Target, a cupin domain-containing protein from Bacteroidota: MNIAKEITFNVDKPFVLPIRKTETVHIFALGLLKEQIFAKHKTQIPALLVVLQGSILFRINSEEIRLAALDTYQIPIDTEHDVTGLDEENIFMITKEKA

Starting binder, a nanobody: QVQLQESGGGLVQAGGSLRLSCAASGRTESIFAMGWFRQAPGKEREFVATINWSFNVTYYTDSVKGRFTISRDNAKNTVYLQMNSLKPDDTAVYYCAAQVYIESPDYPGGGKRYWGQGTQVTVSS

Predicted starting complex, target first:
């Protein structure tokens, strides 16, 4: 599987690409267009965000963090965050792992 | 179900100003962002400006920065686009858009965009 080839960008909603889901691991990729938002939420499972293409604006705890391709960010549990696409076509991957 | 109603379009001379309005109705409690797109004849619809409810942050396409201002009326579920220093290249149909939270257990940040019917802005030389 090639993630970039499998993602279809859509002006109406983020594209979610499932990669792997087990009882302890959930991995998926998101495709975001420029300005498109993966809306504010929080999770009870630690997550690693990896930017695969383009750049994103990551907002957490009143901070704004620009992440570009190959940047990573470890998302803490129970903390509200959202993601906005900054380049024309952006891809990031989320890995959630239960302890 | 969200309905969007644009108003404020019209004909204006280059260098002039217009203020667009977009009123949201229906299930507005699920809106987390609103914004504006535009489509000139023979071109694809392009992003202009957005305001994010979640962090109260605005974002603009480069060609309108410093000339256009998006704002929100918290009491009325209404967003505005103040367009100053208008140029003939700004001529387009302007569409209001709302990003609406869609409940998803596996992907809780997902959403869907709803569109208004559009309002024509024409900037003459």
């Amino acid at each position: 599987m090639n993630i970039a080839k499998e993602i279809t960008f859509n002006v109406d909603k983020p594209f979610v690409l499932p990669i792997r889901k087990t009882e302890t691991v959930h991995i998926f990729a998101l495709g975001l267009l420029k300005e498109q938002i993966f809306a504010k939420h929080k999770t009870q499972i630690p997550a690693l965000l990896v930017v695969l293409q383009g750049s994103i604006l990551f907002r957490i705890n009143s901070e704004e963090i620009r992440l570009a391709a190959l940047d990573t960010y470890q998302i803490p549990i129970d903390t509200e965050h959202d993601v906005t696409g900054l380049d024309e076509e952006n891809i990031f991957m989320i890995t959630k792992e239960k302890a | 179900q969200v309905q969007l109603q644009e108003s404020g379009g019209g004909l204006v001379q280059a260098g002039g100003s217009l203020r667009l309005s977009c009123a949201a109705s229906g299930r507005t409690e699920s809106i987390f962002a609103m914004g504006w797109f535009r489509q000139a004849p023979g071109k694809e619809r392009e992003f202009v400006a957005t305001i994010n409810w979640s962090f109260n942050v605005t974002y603009y396409t480069d060609s309108v920065k410093g000339r256009f201002t998006i704002s929100r009326d918290n009491a009325k579920n209404t967003v505005y686009l103040q367009m100053n220093s208008l140029k003939p290249d700004d001529t387009a149909v302007y569409y209001c858009a709302a990003q609406v939270y869609i409940e998803s257990p596996d992907y809780p940040g997902g959403g869907k965009r709803y569109w208004g019917q559009g309002t024509q802005v024409t900037v003459s030389s």

The site spans several target strands and their neighboring loops. The binder's CDR3 runs along target E35 to H41 and reaches V16, H26 and F28, while CDR2 meets target K40, R59 and D82. Binder framework residues cover target V11, D12 and E35. Numbering is sequential along each chain and follows no antibody scheme. All structures and binding effects here are inferred by computation, not observed.

## Serine at 109

G to S at position 109, applied to this binder, yields a much looser predicted binder. G109 in CDR3 forms a backbone-to-backbone hydrogen bond with target A39, and the variant has no reliable pose. That close approach may need glycine's small size or flexibility.

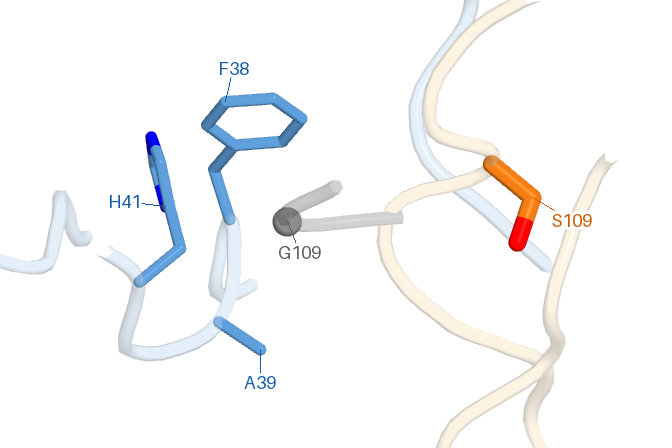
G to S at 109, overlaid on the earlier pose near target F38, A39 and H41, with the old side chain gray, the new orange and target residues blue. Dashes in these pictures mark polar contacts in a single prediction; the text counts only contacts that most of the models share.

## Histidine at 59

With Y to H at position 59, the binder is predicted to grip the target far worse. This CDR2 tyrosine rests against target K34 and L86. Histidine, smaller and more polar, may cover them poorly, though no dependable complex emerges to show it.

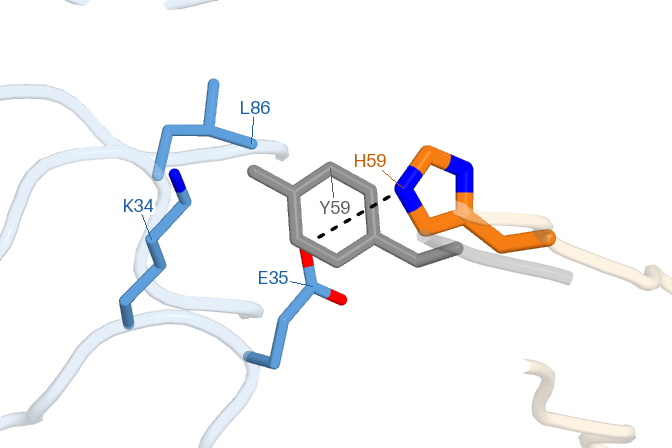
Y to H at binder position 59, near target K34, E35 and L86.

## Serine at 50

Here's what T to S at position 50 does: it sharply lowers predicted affinity and leaves the binder's placement uncertain. T50 in CDR2 only grazes target E35, so its contacts do not explain why losing one methyl group costs so much.

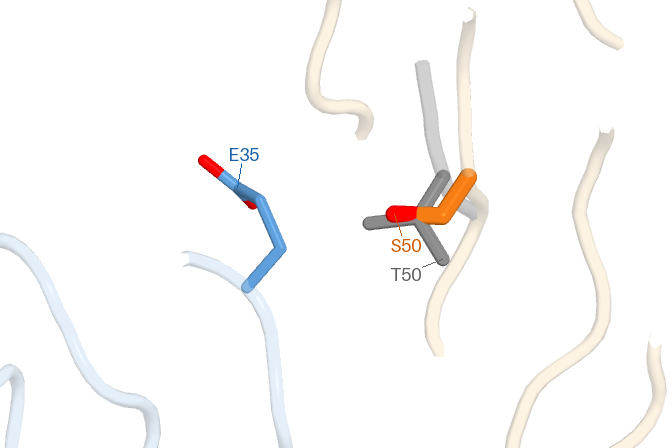
T to S at 50, beside target E35.

## Leucine at 55

After F to L at position 55, the modelled binder holds on far more loosely than the running best. F55 in CDR2 lies against target K40, R59 and D82, and the variant cannot be placed reliably. A flat ring probably suits the long lysine and arginine side chains better than branched leucine does.

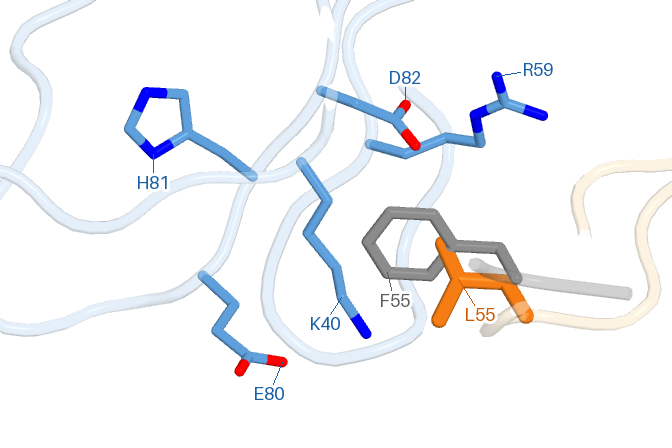
F to L at 55, among target K40, R59, H81 and D82.

## Serine at 111

For this binder, G to S at position 111 helps predicted binding. G111 in CDR3 only brushes target D12, K13 and P14, whereas serine hydrogen bonds to the backbone of target I37, plausibly anchoring the loop.

Other contacts shift too. Binder Y59 leaves target L86 and gains a hydrogen bond to E64. Binder Q99 moves its bond with target E35 to that residue's backbone and settles against I37, which binder N52 releases. The running best now carries S111.

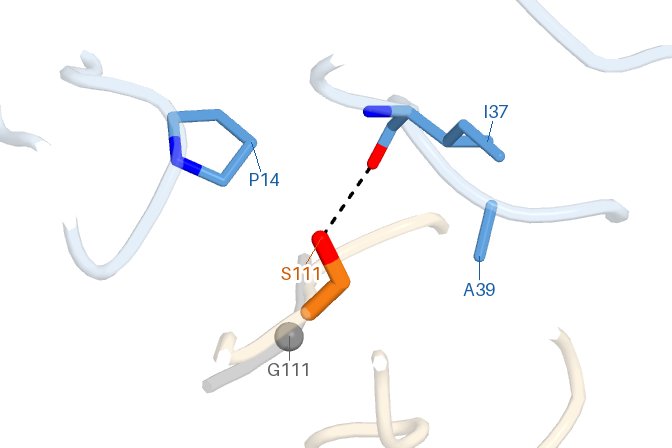
G to S at 111, near target P14, I37 and A39.

## Isoleucine at 113

Judged against the running best, R to I at position 113 confers greatly diminished predicted binding, with no trustworthy pose. R113 in CDR3 hydrogen bonds to the backbone of target V11, lies against D12 and pairs with its backbone. Isoleucine lacks a polar side chain, which may matter with CDR3 as it stands.

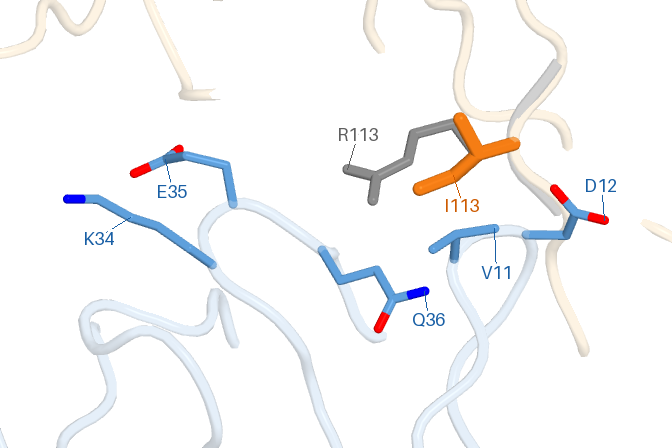
R to I at 113, overlaid on the earlier pose near target V11, D12, E35 and Q36.

## Tryptophan at 55

F to W at position 55 yields a binder predicted to match the running best. Tryptophan keeps phenylalanine's contacts with target K40, R59, H81 and D82, reaches E80 and hydrogen bonds to D82, while binder Y101 loses contact with K40. The larger ring fits without a net benefit, so F55 stays.

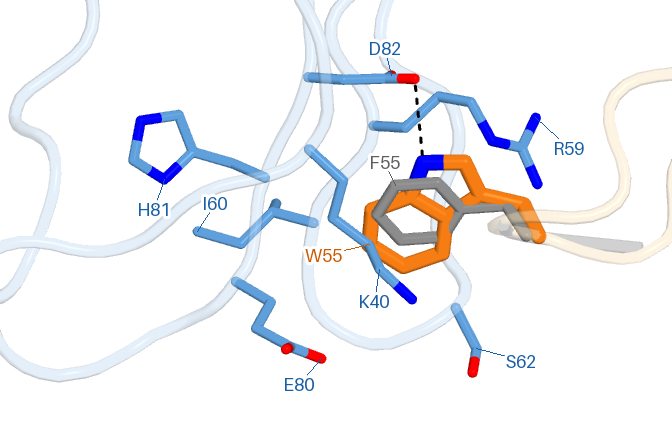
F to W at 55, among target K40, R59, E80, H81 and D82.

## Leucine at 107

With Y to L at position 107, the modelled binder grips the target much worse and finds no convincing pose. Y107 in CDR3 covers target V16, H26 and F28. This partly aromatic patch likely needs a broad ring, with hydrophobicity alone not enough.

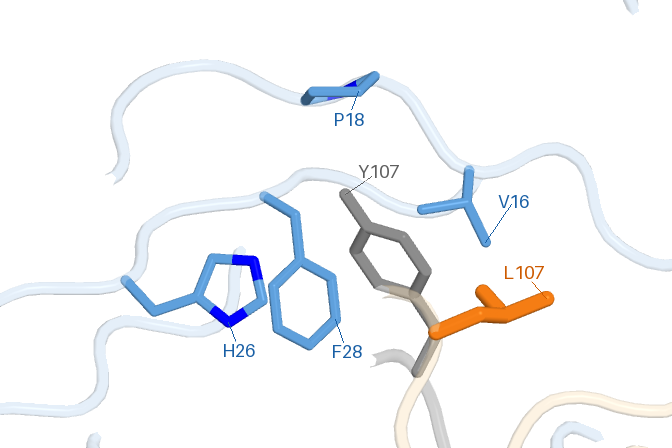
Y to L at 107, facing target V16, P18, H26 and F28.

## Tyrosine at 99

Replacing Q with Y at position 99 greatly lowers predicted affinity. Q99 in CDR3 rests on target I37 and hydrogen bonds to the backbone of both E35 and I37. A glutamine amide can donate and accept at once, a bridge that bulky tyrosine probably cannot reproduce. The variant has no reliable pose.

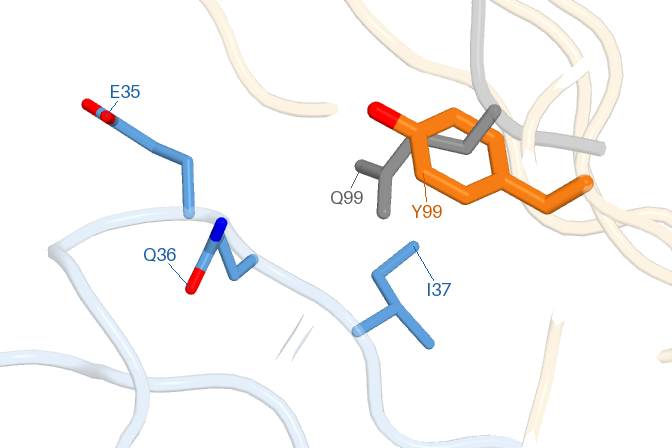
Q to Y at 99, beside target E35, Q36 and I37.

## Leucine at 110

After G to L at position 110, the binder is expected to hold on more tightly than the running best. G110 in CDR3 makes only glancing contact with target F38 and A39. Leucine settles against V16 and F38, and burying this nonpolar surface plausibly outweighs binder Y101's lost contact with target K40. L110 joins S111 in the running best.

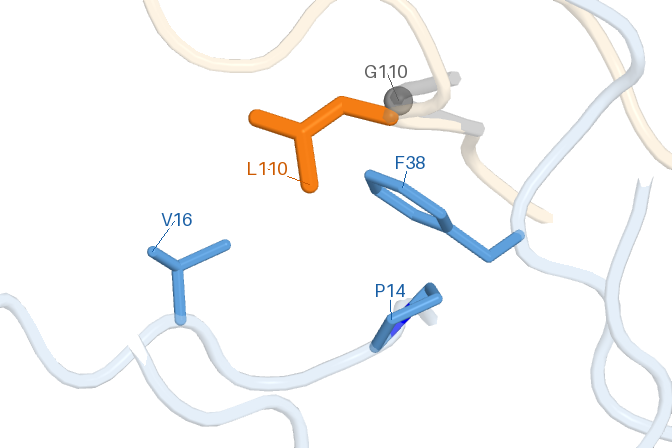
G to L at 110, near target P14, V16 and F38.

## Isoleucine at 113, alongside L110

For this binder, R to I at position 113 helps predicted binding. Arginine's salt bridge to target E35 and its bond to the V11 backbone go, but isoleucine keeps the D12 contact and backbone pairing and adds contact with Q36. Binder W115 now bonds to the V11 backbone, while L110 slips off target F38.

The only sequence difference from the earlier attempt is L110, which may steady the loop enough to make arginine dispensable. A replacement's effect can depend on its neighbors. I113 is carried forward.

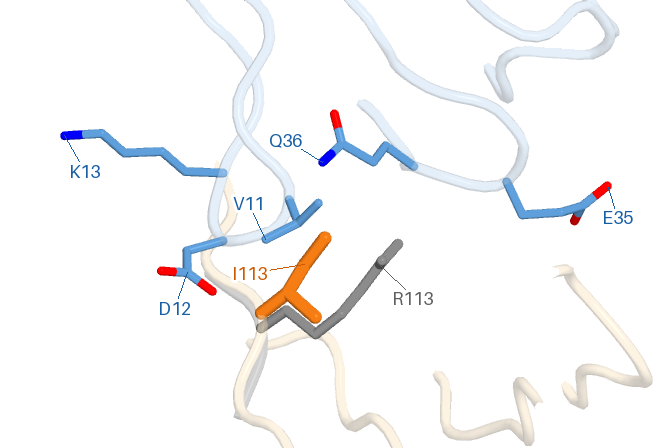
R to I at 113, near target V11, D12, E35 and Q36.

## Tryptophan at 55, alongside L110 and I113

Judged against the running best, F to W at position 55 confers no real change in predicted binding. Tryptophan adds contacts with target N61 and E80, and binder Y101 gains one with A39. Tryptophan also hydrogen bonds to target D82, but binder N52 loses its own bond there, so the two may cancel. F55 remains.

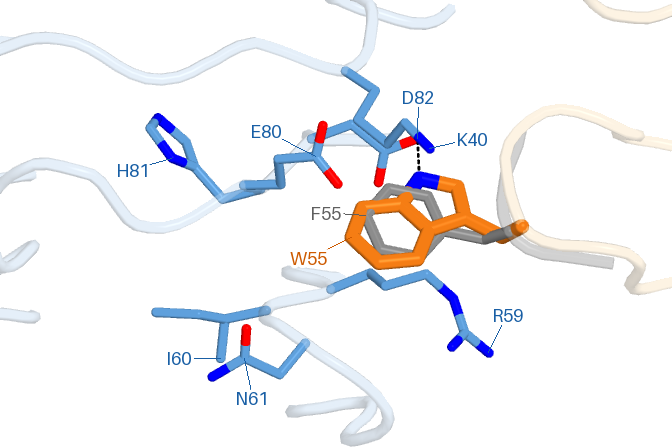
F to W at 55, among target K40, R59, N61, E80 and D82.

## Isoleucine at 99

Q to I at position 99 yields a far looser binder in the model. Isoleucine cannot make glutamine's two bonds to the target backbone and hardly reaches I37. Although binder Y101 gains contact with target A39, I113 leaves Q36 and W115 loses its V11 backbone bond. Q99 thus seems to support neighboring contacts too.

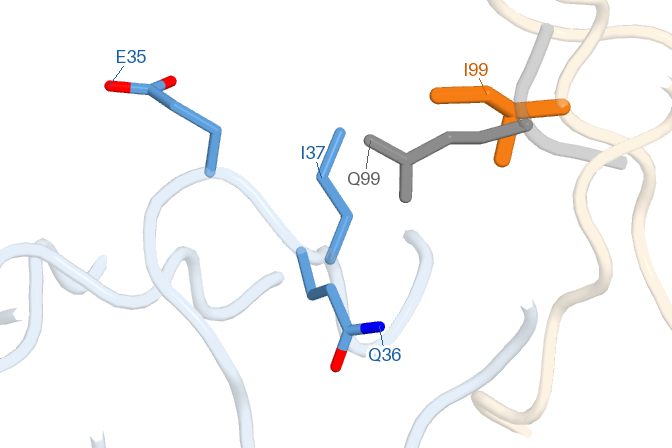
Q to I at 99, beside target E35, Q36 and I37.

## Tyrosine at 99, alongside L110 and I113

With Q to Y at position 99, this binder is predicted to grip the target worse, though less drastically than before. Tyrosine keeps the bond to the target E35 backbone and the contact with I37, but loses the I37 backbone bond. Binder N52 also releases target D82. Added contacts from binder F37, Y101 and L110 apparently do not compensate, and Q99 stays.

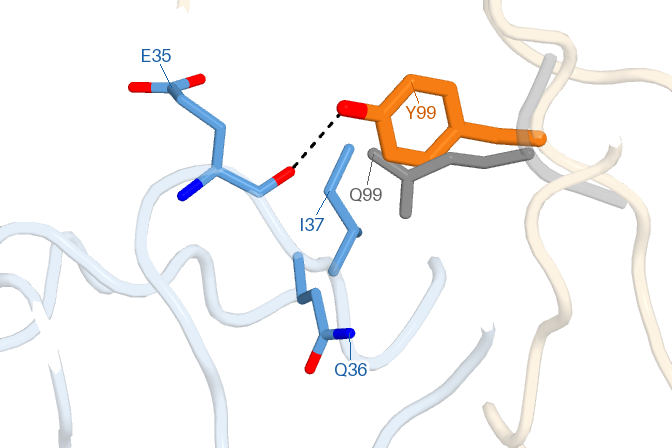
Q to Y at 99, near target E35, Q36 and I37.

## Tryptophan at 32

Replacing F with W at position 32 steeply lowers predicted affinity. F32 in CDR1 sits against target I37 and A39, the stretch that CDR3 also holds. A larger ring may crowd this junction, but the variant's placement is too uncertain to tell.

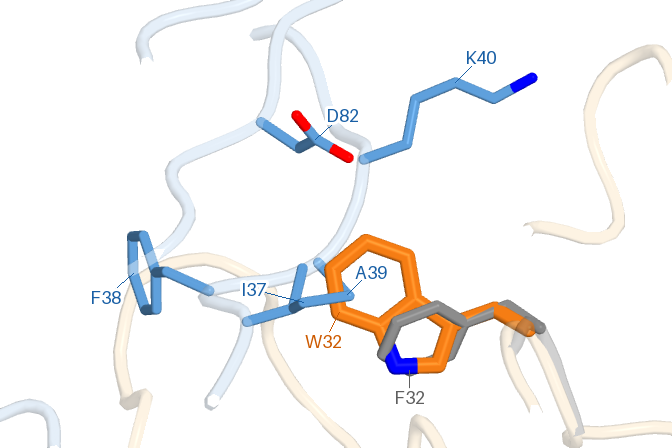
F to W at 32, overlaid on the earlier pose near target I37, F38, A39 and K40.

## Glutamine at 55

After F to Q at position 55, the binder is expected to hold on much more loosely than the running best, with no dependable pose. Target K40, R59, H81 and D82 are polar, yet a flexible amide apparently cannot replace the ring that lies against them.

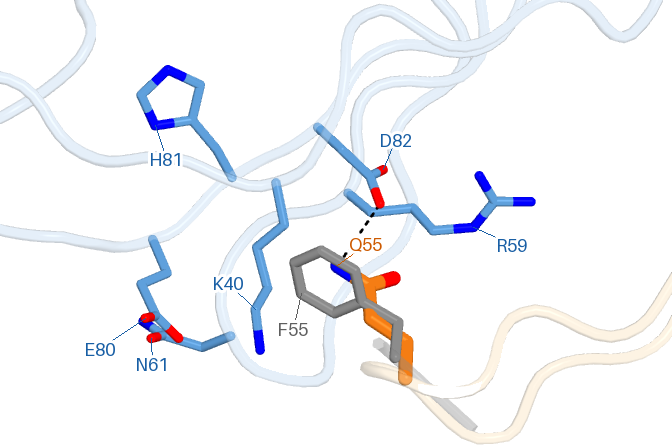
F to Q at 55, among target K40, R59, H81 and D82.

## Arginine at 55

For this binder, F to R at position 55 severely hinders predicted binding, and no credible complex emerges. Arginine could in principle pair with target D82, but it brings positive charge close to K40 and R59. Like leucine and glutamine, it also lacks an aromatic ring, the likely common problem.

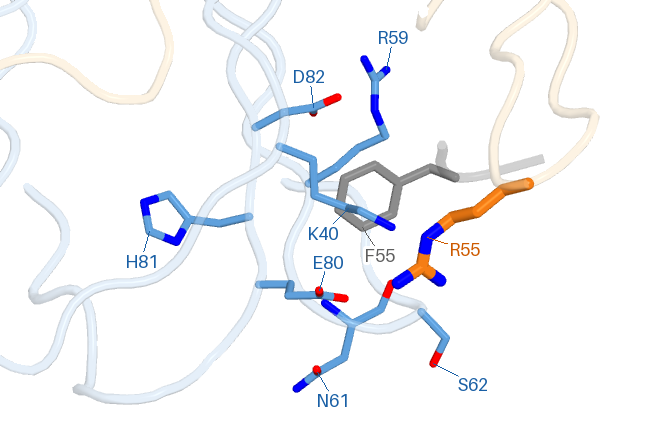
F to R at 55, overlaid on the earlier pose near target K40, R59, E80 and D82.

## Glutamate at 106

Judged against the running best, D to E at position 106 confers essentially unchanged predicted binding. Either acid at this CDR3 position forms a salt bridge with target K21, whose flexible side chain probably accommodates the extra length. Binder Y101 gains contact with target A39, to no evident effect, and D106 stays.

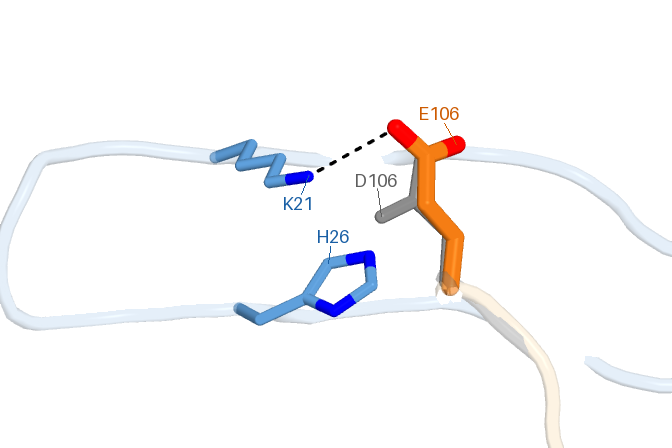
D to E at 106, near target K21 and H26.

## Serine at 106

D to S at position 106 yields a binder computed to be about equivalent to the running best. A hydrogen bond to target K21 replaces the salt bridge, suggesting that a polar partner suffices and the charge adds little. D106 is retained.

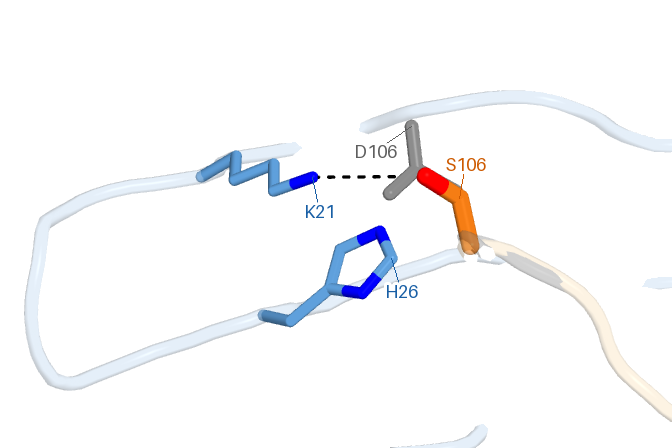
D to S at 106, near target K21 and H26.

## What the target wants

The best design overall carries L110, S111 and I113. It has a confidently modelled interface and is predicted to bind far better than the start.

Its sequence: QVQLQESGGGLVQAGGSLRLSCAASGRTESIFAMGWFRQAPGKEREFVATINWSFNVTYYTDSVKGRFTISRDNAKNTVYLQMNSLKPDDTAVYYCAAQVYIESPDYPGLSKIYWGQGTQVTVSS

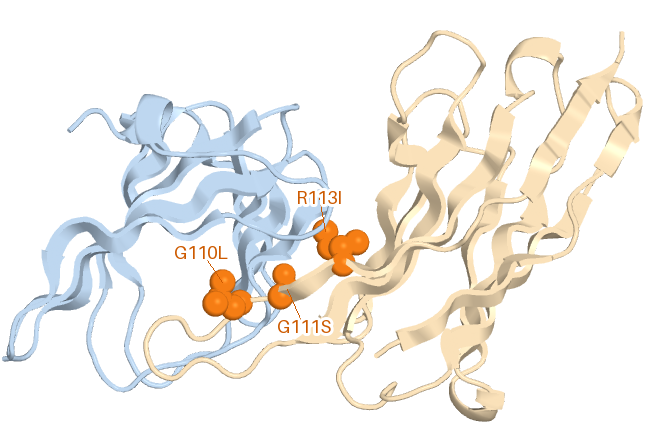
The whole final complex, with the target pale blue, the binder pale orange and side chains that differ from the start as orange spheres.

The predictions favor a CDR3 that hydrogen bonds to the target's backbone: Q99 to E35 and I37, S111 to I37, and G109 to A39. Beside these polar anchors, they favor leucine at binder position 110, against target V16. With L110 present, they also favor isoleucine at 113, against target D12 and Q36.

Aromatic binder residues carry much of the remaining modelled interface. Y107 covers target V16, H26 and F28, while F32 covers I37 and A39. Phenylalanine or tryptophan at 55 suits target K40, R59, H81 and D82, and binder Y59 ends up hydrogen bonded to target R59 and E64. Binder position 106 is more permissive, accepting aspartate, glutamate or serine opposite target K21.

The predictions argue against enlarging binder G109 or F32, shrinking T50 or Y59, removing the ring at 55 or 107, and trading the Q99 amide for a hydrophobic or aromatic side chain.